The target was an (R)-stereoselective amidase from unclassified Candidatus Hydrogenedentes.

Target sequence: MDADIALMPEMWSIGYTRFDPEKTGAREEFYYDALALQDETVQRFAMLARDLDMAIGFTYLEQFDPAPRNALTLFDRPGEVVFTYAKVHTSDFKSMEASMTPGEGFPTGVLNTRAGPVRVGSMICFDREQPESARILMLQGAELVLTPPMPAD

Starting minibinder sequence: DEEDEVVEVEIVDAKEIETASGKSFIVITFALTRKTDKGFSSLEVVVIKPKDGNNSPVRKLLAQIMDMWNQ

Predicted structure:
């Protein structure tokens, strides 16, 4: 019962799969795989967090208007949502990220850990290389910043 | 429809961190590897825990991830 937080690799729900936007139908297939927070696949991780008594950062292609987001939803030990963060600084050199909606901020929330309460935030990939990302999190008092590992190729 | 894929779990990184308030954690990166008919595929899961924590909940987590990954 001693793990406090588990963190999935970026875009775990679909893998970090590139697609050719010039190929007919490829973008629609990519969008079809997007998940909503209330979808059973996502909610299994909320239940898993509760069952294992650990926080889980679940990473997925999130259904969003006008296009999906590269997102992390943090579930606390009870299985409740602490925040949903979407990658703010998307890269235009990758066709997958050019087909996404950028996130609008860097939320934080408090997790109760065995070491006590800790304010937690997140940064995905290119957001880690932008100085304003870390500064915004530090100004909110984030003590722990969750950085999903790069997906396997 | 059950498959008998071999899944290996390895620790590929571990480090200690200390927060601004002086709380200490161990950050462990697990690599999960499975063999498929197209070769090997892998993913990484990061676990953050206090220094004196045990790995029992981690094993259950990794098993559930592997089960979902095979779908």
């Amino acid at each position: 019962m001693d793990a406090d937080i588990a963190l999935m690799p970026e875009m775990w729900s679909i893998g970090y799969t590139r697609f050719d936007p010039e190929k007919t139908g490829a973008r629609e297939e990519f969008y079809y795989d997007a998940l909503a927070l209330q979808d059973e696949t996502v909610q299994r991780f909320a239940m898993l967090a509760r069952d294992l008594d650990m926080a889980i950062g679940f990473t997925y292609l999130e259904q969003f208007d006008p296009a999906p987001r590269n997102a992390l939803t943090l579930f606390d030990r009870p299985g409740e949502v602490v925040f949903t963060y979407a990658k703010v600084h998307t890269s235009d050199f990758k066709s997958m990220e050019a087909s996404m909606t950028p996130g609008e901020g860097f939320p934080t929330g408090v997790l109760n850990t065995r070491a006590g309460p800790v304010r937690v935030g997140s940064m995905i990939c290119f957001d880690r290389e932008q100085p304003e990302s870390a500064r915004i999190l530090m100004l909110q008092g984030a003590e722990l910043v969750l950085t999903p590992p790069m997906p396997a190729d | 429809d059950e498959e008998d894929e071999v899944v290996e779990v390895e620790i590929v990184d571990a480090k200690e961190i200390e927060t601004a308030s002086g709380k200490s954690f161990i950050v462990i990166t697990f690599a999960l590897t499975r063999k498929t008919d197209k070769g090997f595929s892998s993913l990484e899961v990061v676990v953050i825990k206090p220094k004196d924590g045990n790995n029992s909940p981690v094993r259950k987590l990794l098993a559930q991830i592997m089960d979902m990954w095979n779908q």

None of these binders was made or assayed; all structures and binding effects were computed.

The first mutant, T19N/L61F/I65V/M68F, was a predicted downgrade to binding from the starting design. On the binder's helix, F61 reached further than leucine, adding target M8 and I56, but the shorter V65 lost target W12 and F68 lost target R44. N19, in the first strand, still lay against target E143. The losses along the helix may have outweighed the gain, and the starting design stayed in place.

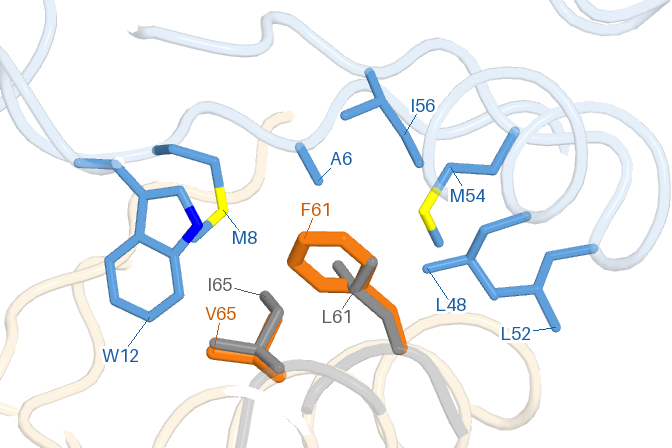
L61F and I65V with target A6, M8, W12, L48, L52, M54 and I56, with old side chains in gray, new ones in orange and target residues in blue. Each close-up shows one of several predicted models, with close polar atoms joined by dashes; the text goes by what most predictions agree on, which may be fewer bonds.

For the P57T mutant, the modelled interface bound better. Near the start of the binder's helix, proline had rested against target M1. Threonine instead hydrogen-bonded to target D2 through both backbone and side chain. Proline has neither a backbone NH nor a hydroxyl, so supplying these donors plausibly helped. Elsewhere, binder T19 gained a hydrogen bond to target E143, while binder K23 lost one to target P117 and binder L61 left target L48. This became the best design so far.

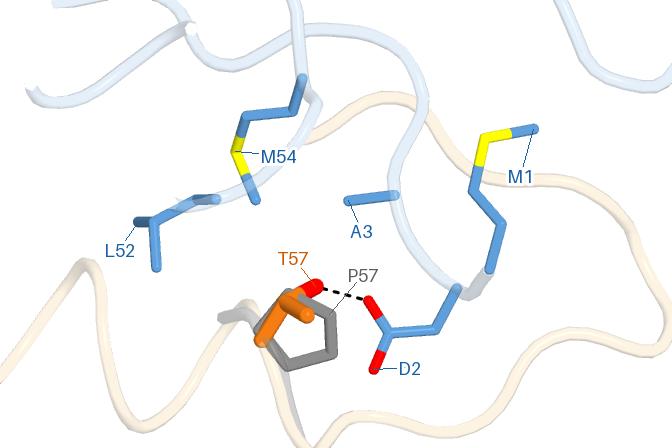
P57T with target M1, D2, A3, L52 and M54.

The E44V/K49R/Q64N/I65V mutant, modelled with the target, seemed a weaker binder and was dropped. Each position kept its partner: V44 and R49 in the binder's third strand met target P149 and A3, and N64 and V65 in its helix met target L48 and M8. The contacts did not explain the decline.

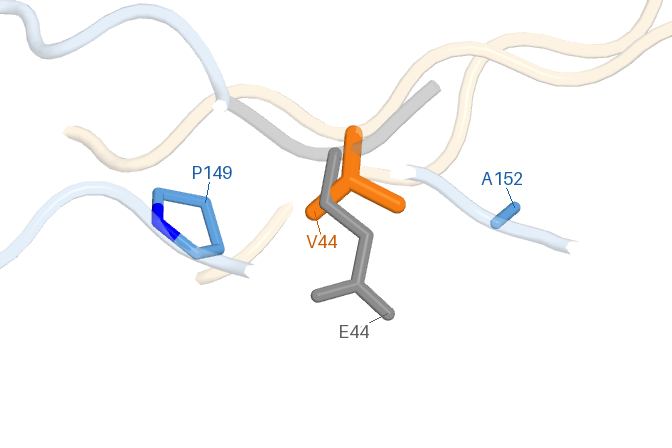
E44V with target P149 and A152.

The F25Q/V58I mutant was predicted to bind far less tightly than the best design so far. F25, in the binder's second strand, had filled a largely nonpolar patch formed by target T113, A115, V118 and L144. Glutamine left it to hydrogen-bond with target D4, and binder T19 lost its hold on target E143 and L144. Binder position 58 only grazed the target either way, so losing the aromatic ring was the likelier cause. Neither change was kept.

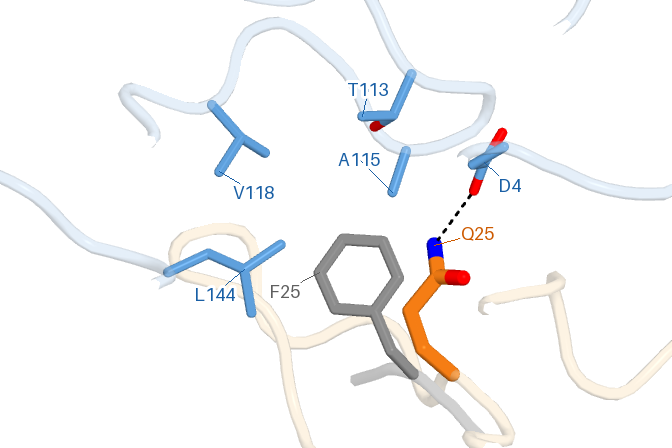
F25Q with target D4, T113, A115, V118 and L144.

Introducing S42I and V47L sharply lowered predicted binding. Both sat in the binder's third strand, and both gained contacts: I42 made a backbone hydrogen bond with target A152, and L47 settled against target A6. Nothing in those contacts accounted for so large a loss, and the pair was discarded.

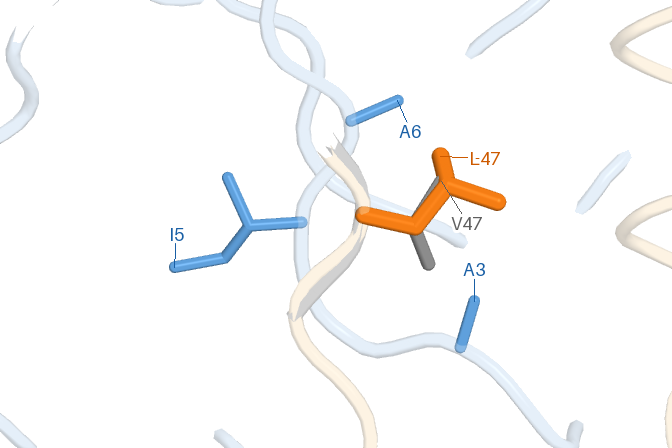
V47L with target A3, I5 and A6.

V9Y with L61F was flagged as a predicted affinity gain. Binder position 9, in the first strand, had no lasting contact with the target before or after. On the binder's helix, L61 had touched target A6, L52 and M54; phenylalanine kept these and added M8, L48 and I56, while binder I65 picked up target F45. The larger ring probably filled this hydrophobic pocket better, although it was never tried alone. Both changes were carried forward.

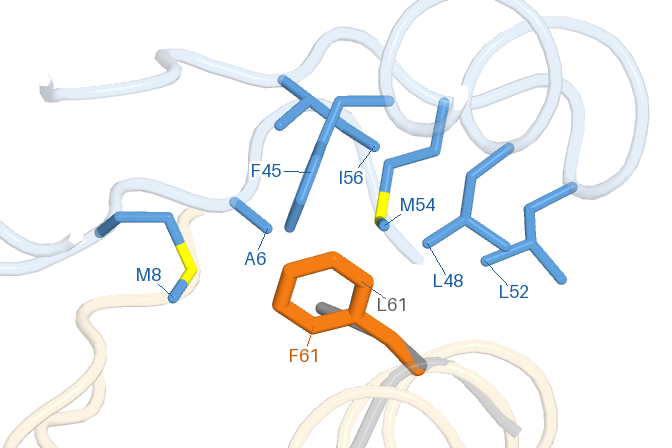
L61F with target A6, M8, F45, L48, L52, M54 and I56.

E5T amounted to a neutral change for predicted binding. This loop position near the binder's N-terminus made no persistent target contact with either side chain, which probably explained why removing the charge mattered little. E5 was retained.

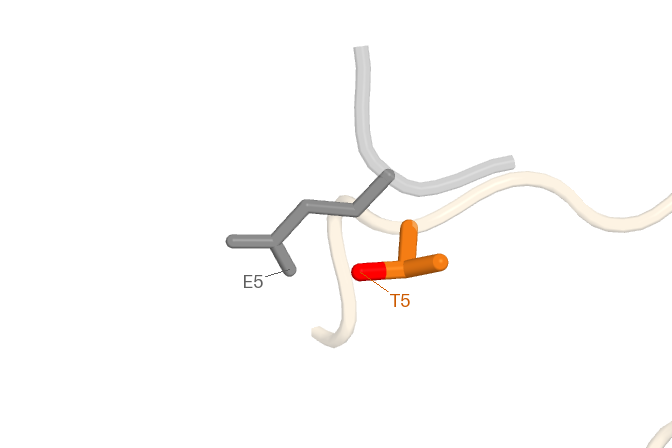
E5T, with no target residue near enough to be drawn.

For the Y9V/E44P/S56K/T57K mutant, the computed interface bound far worse. Binder S56 and T57 had both hydrogen-bonded to target D2. K56 lost steady contact, whereas K57 bonded to the backbone of target D2 and D53 and formed a salt bridge with D53. Binder P44 added target P9 and P151, and binder position 9 stayed out of the interface. Disturbing the start of the helix, or putting proline into a strand, may have cost more than the new contacts returned. The mutant was rejected.

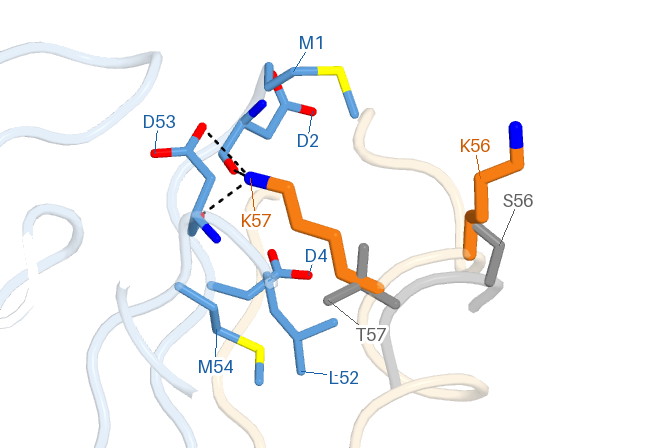
T57K and S56K with target M1, D2, D4, L52, D53 and M54.

The G53A/K60D/F61L/I65M mutant looked like a weaker binder in the modelled complex. Back as leucine, binder residue 61 kept only target L48 from its pocket. Binder M65 added target W12, D60 still leaned on target L52, and loop residue A53 hardly reached the target. Binder Q64 and D67 gained polar contacts with target R44. The emptier pocket seemed the most likely cause of the decline, and none of the changes was kept.

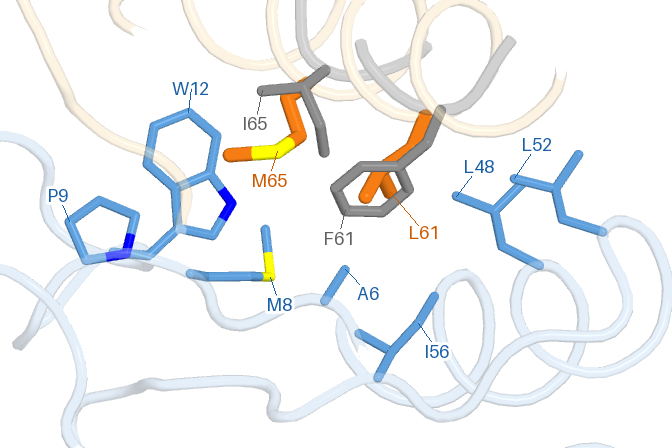
F61L and I65M with target A6, M8, P9, W12, L48, L52 and I56.

The S21A/F25N mutant was expected to bind much less tightly than the best design so far. Alanine removed the binder loop hydroxyl that had bonded to target E143, and asparagine gave up target T113, A115 and V118. Binder T19 also came away from target E143. As with F25Q, a polar amide appeared to be a poor substitute for the ring, though S21A may have shared the blame. Both were dropped.

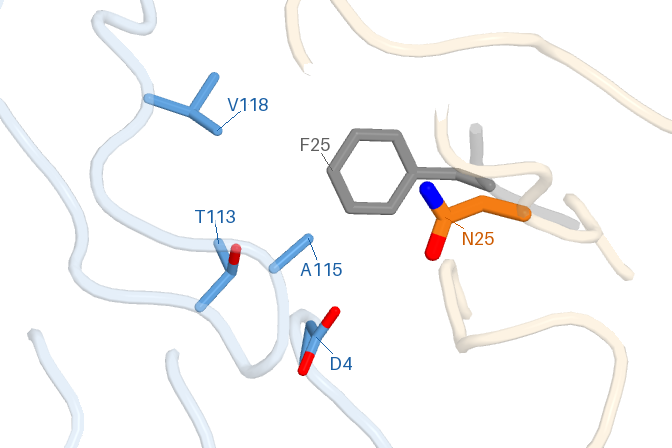
F25N with target D4, T113, A115 and V118.

Introducing V46I left predicted binding essentially intact. This residue in the binder's third strand paired its backbone with target L7 and laid its side chain against target L7 and P149. Isoleucine, also β-branched and nonpolar, did the same and found no new partner. The mutant was not adopted.

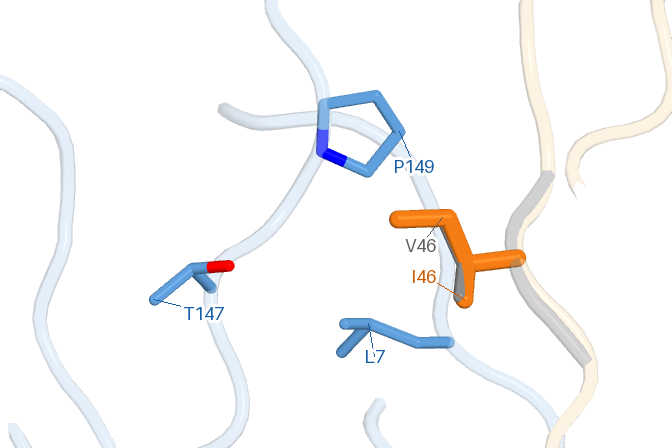
V46I with target L7, T147 and P149.

G53A registered as making no real difference to computed affinity. The binder's loop glycine had only brushed target D2 and R114; alanine made firmer contact with D2, and binder V47 met target A6. A methyl beside an acidic loop residue presumably offered little, and glycine stayed.

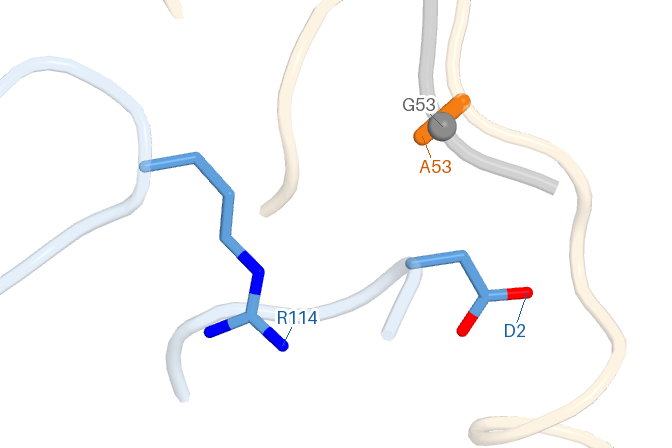
G53A with target D2 and R114.

S42Y/E44M/V46W/I48Y came out as a downgrade to predicted binding. The binder's third strand shifted register: backbone pairing with target L7 passed from binder position 46 to 44, and pairing with target D4 and I5 passed from 48 to 46. Binder W46 reached target I5, L7, L144 and L146, Y48 moved to target R114 and A115, and Y42 met target P149. The bulky side chains may have forced a less favorable alignment. The mutant was set aside.

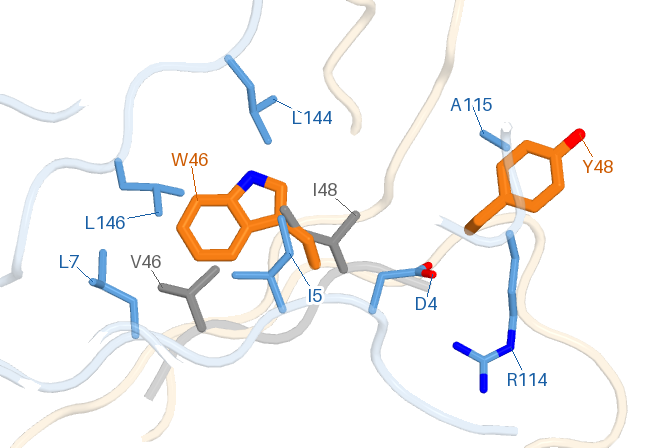
V46W and I48Y with target D4, I5, L7, R114, A115, L144 and L146, the old binder overlaid on the new pose.

With T19I, the modelled interface bound about as well as before. In the binder's first strand, isoleucine gave up threonine's hydrogen bond to target E143 but stayed against that residue and added target V118. The nonpolar gain seemed to offset the polar loss, and T19 remained.

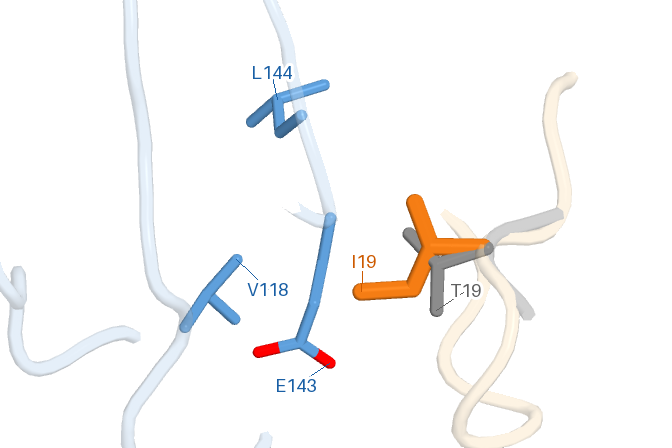
T19I with target V118, E143 and L144.

The F25I/V46L/I48N/M68L mutant appeared a far weaker binder when modelled. It could not be placed reliably on the target, so its new contacts were unknown. Previously, binder F25 had covered target T113, A115 and V118, binder V46 and I48 had paired with the target's D4–L7 strand, and binder M68 had met target W12 and F45. Altering all these regions together may have left too little to anchor the complex. Nothing was carried forward.

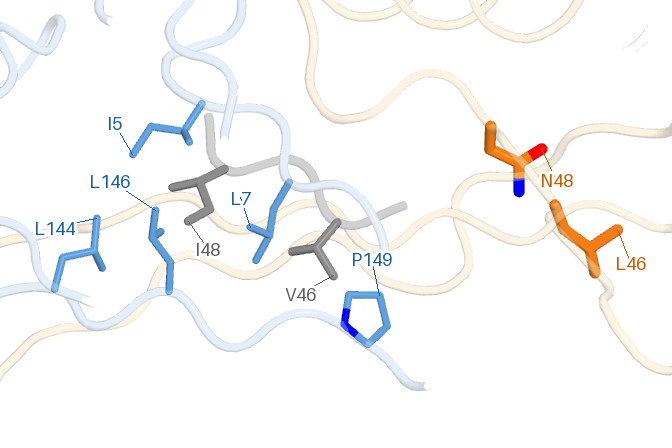
V46L and I48N with target I5, L7, L144, L146 and P149, the mutant overlaid on the earlier design's pose.

The K15R/A31L/V46I/V58A mutant was predicted to bind more tightly than the best design so far. R15 and L31, in the binder's first and second strands, had no stable target contact, and A58 lost valine's glancing touch on target D2 and A3. Binder I46 kept target L7 and P149, and that change had been neutral alone. The gains appeared elsewhere: binder T57 met target A3, binder F61 reached target F45, and binder D67 formed a salt bridge with target R44. The changes may have resettled the helix indirectly, but none could be credited individually. All were kept.

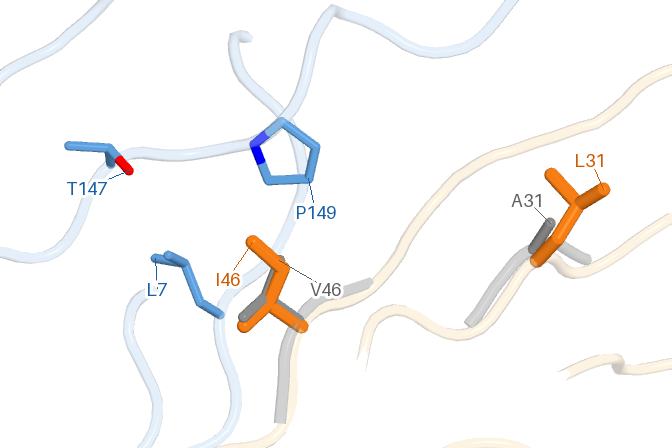
V46I and A31L with target L7, T147 and P149.

Introducing L43R, E44F, I46T and T57Q greatly lowered computed binding. In the binder's third strand, R43 traded target P9 for W12, F44 added target A152, and T46 kept its partners. Binder Q57 left target M54 and bonded to the backbone of target L52, and the helix lost its new contacts from F61 to target F45 and from D67 to target R44. Those losses, along with polar groups placed against nonpolar surface, could have caused the fall. The mutant was discarded.

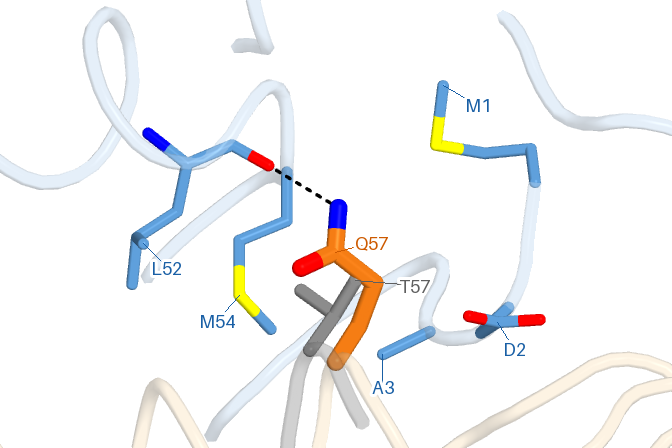
T57Q with target M1, D2, A3, L52 and M54.

T19I, repeated on the updated design, was flagged as neutral for predicted affinity. Binder residue 19 again exchanged its hydrogen bond to target E143 for contact with target V118, suggesting that this border between polar and nonpolar surface accepted either chemistry. Threonine was retained.

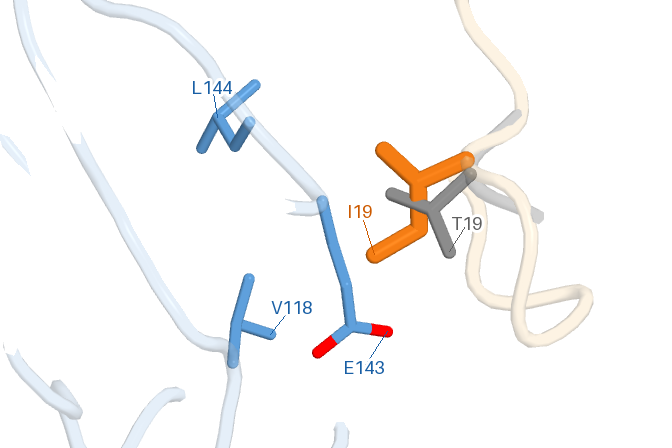
T19I with target V118, E143 and L144.

The best design overall carried V9Y, K15R, A31L, V46I, P57T, V58A and L61F. It was predicted to bind far better than the starting design, with a confidently modelled interface.

Final sequence: DEEDEVVEYEIVDAREIETASGKSFIVITFLLTRKTDKGFSSLEVIVIKPKDGNNSTARKFLAQIMDMWNQ

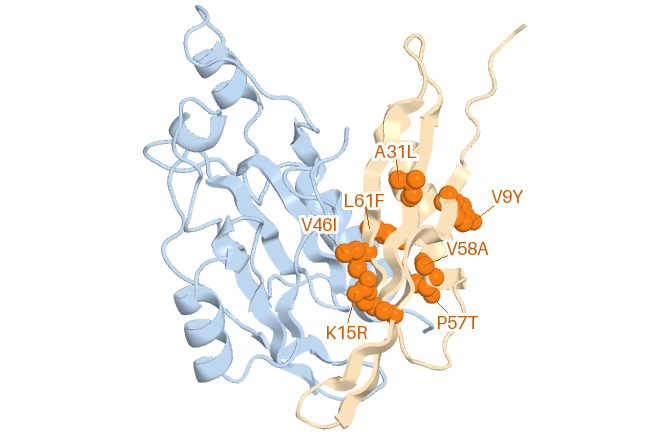
The whole final complex, with the target in pale blue, the binder in pale orange and side chains that differ from the start as orange spheres.

The predictions favored a binder that paired a strand with target D4–L7 and covered the nonpolar surface on either side. In that strand, β-branched nonpolar residues suited the site: valine or isoleucine at binder position 46 and isoleucine at 48. On one side, binder F25 covered target T113 and V118, with binder S21 bonding to target E143 and either threonine or isoleucine tolerated at 19. On the other, the binder's helix did best with phenylalanine at 61 in the pocket around target M8, L48 and M54, supported by nonpolar I65 and M68 near target F45 and acidic D67 opposite target R44. Threonine at binder position 57 was the only improvement isolated by a single change, although its hydrogen bonds to target D2 did not persist in the final model.

The predictions disfavored mutants with polar amides at binder position 25, a return to leucine at 61, valine at 65, long polar side chains at 57, or proline or several bulky aromatics in the pairing strand, though each of these came with other changes. Extra contacts alone did not ensure better predicted binding; the favored designs added them while preserving the strand register and the hydrophobic anchors.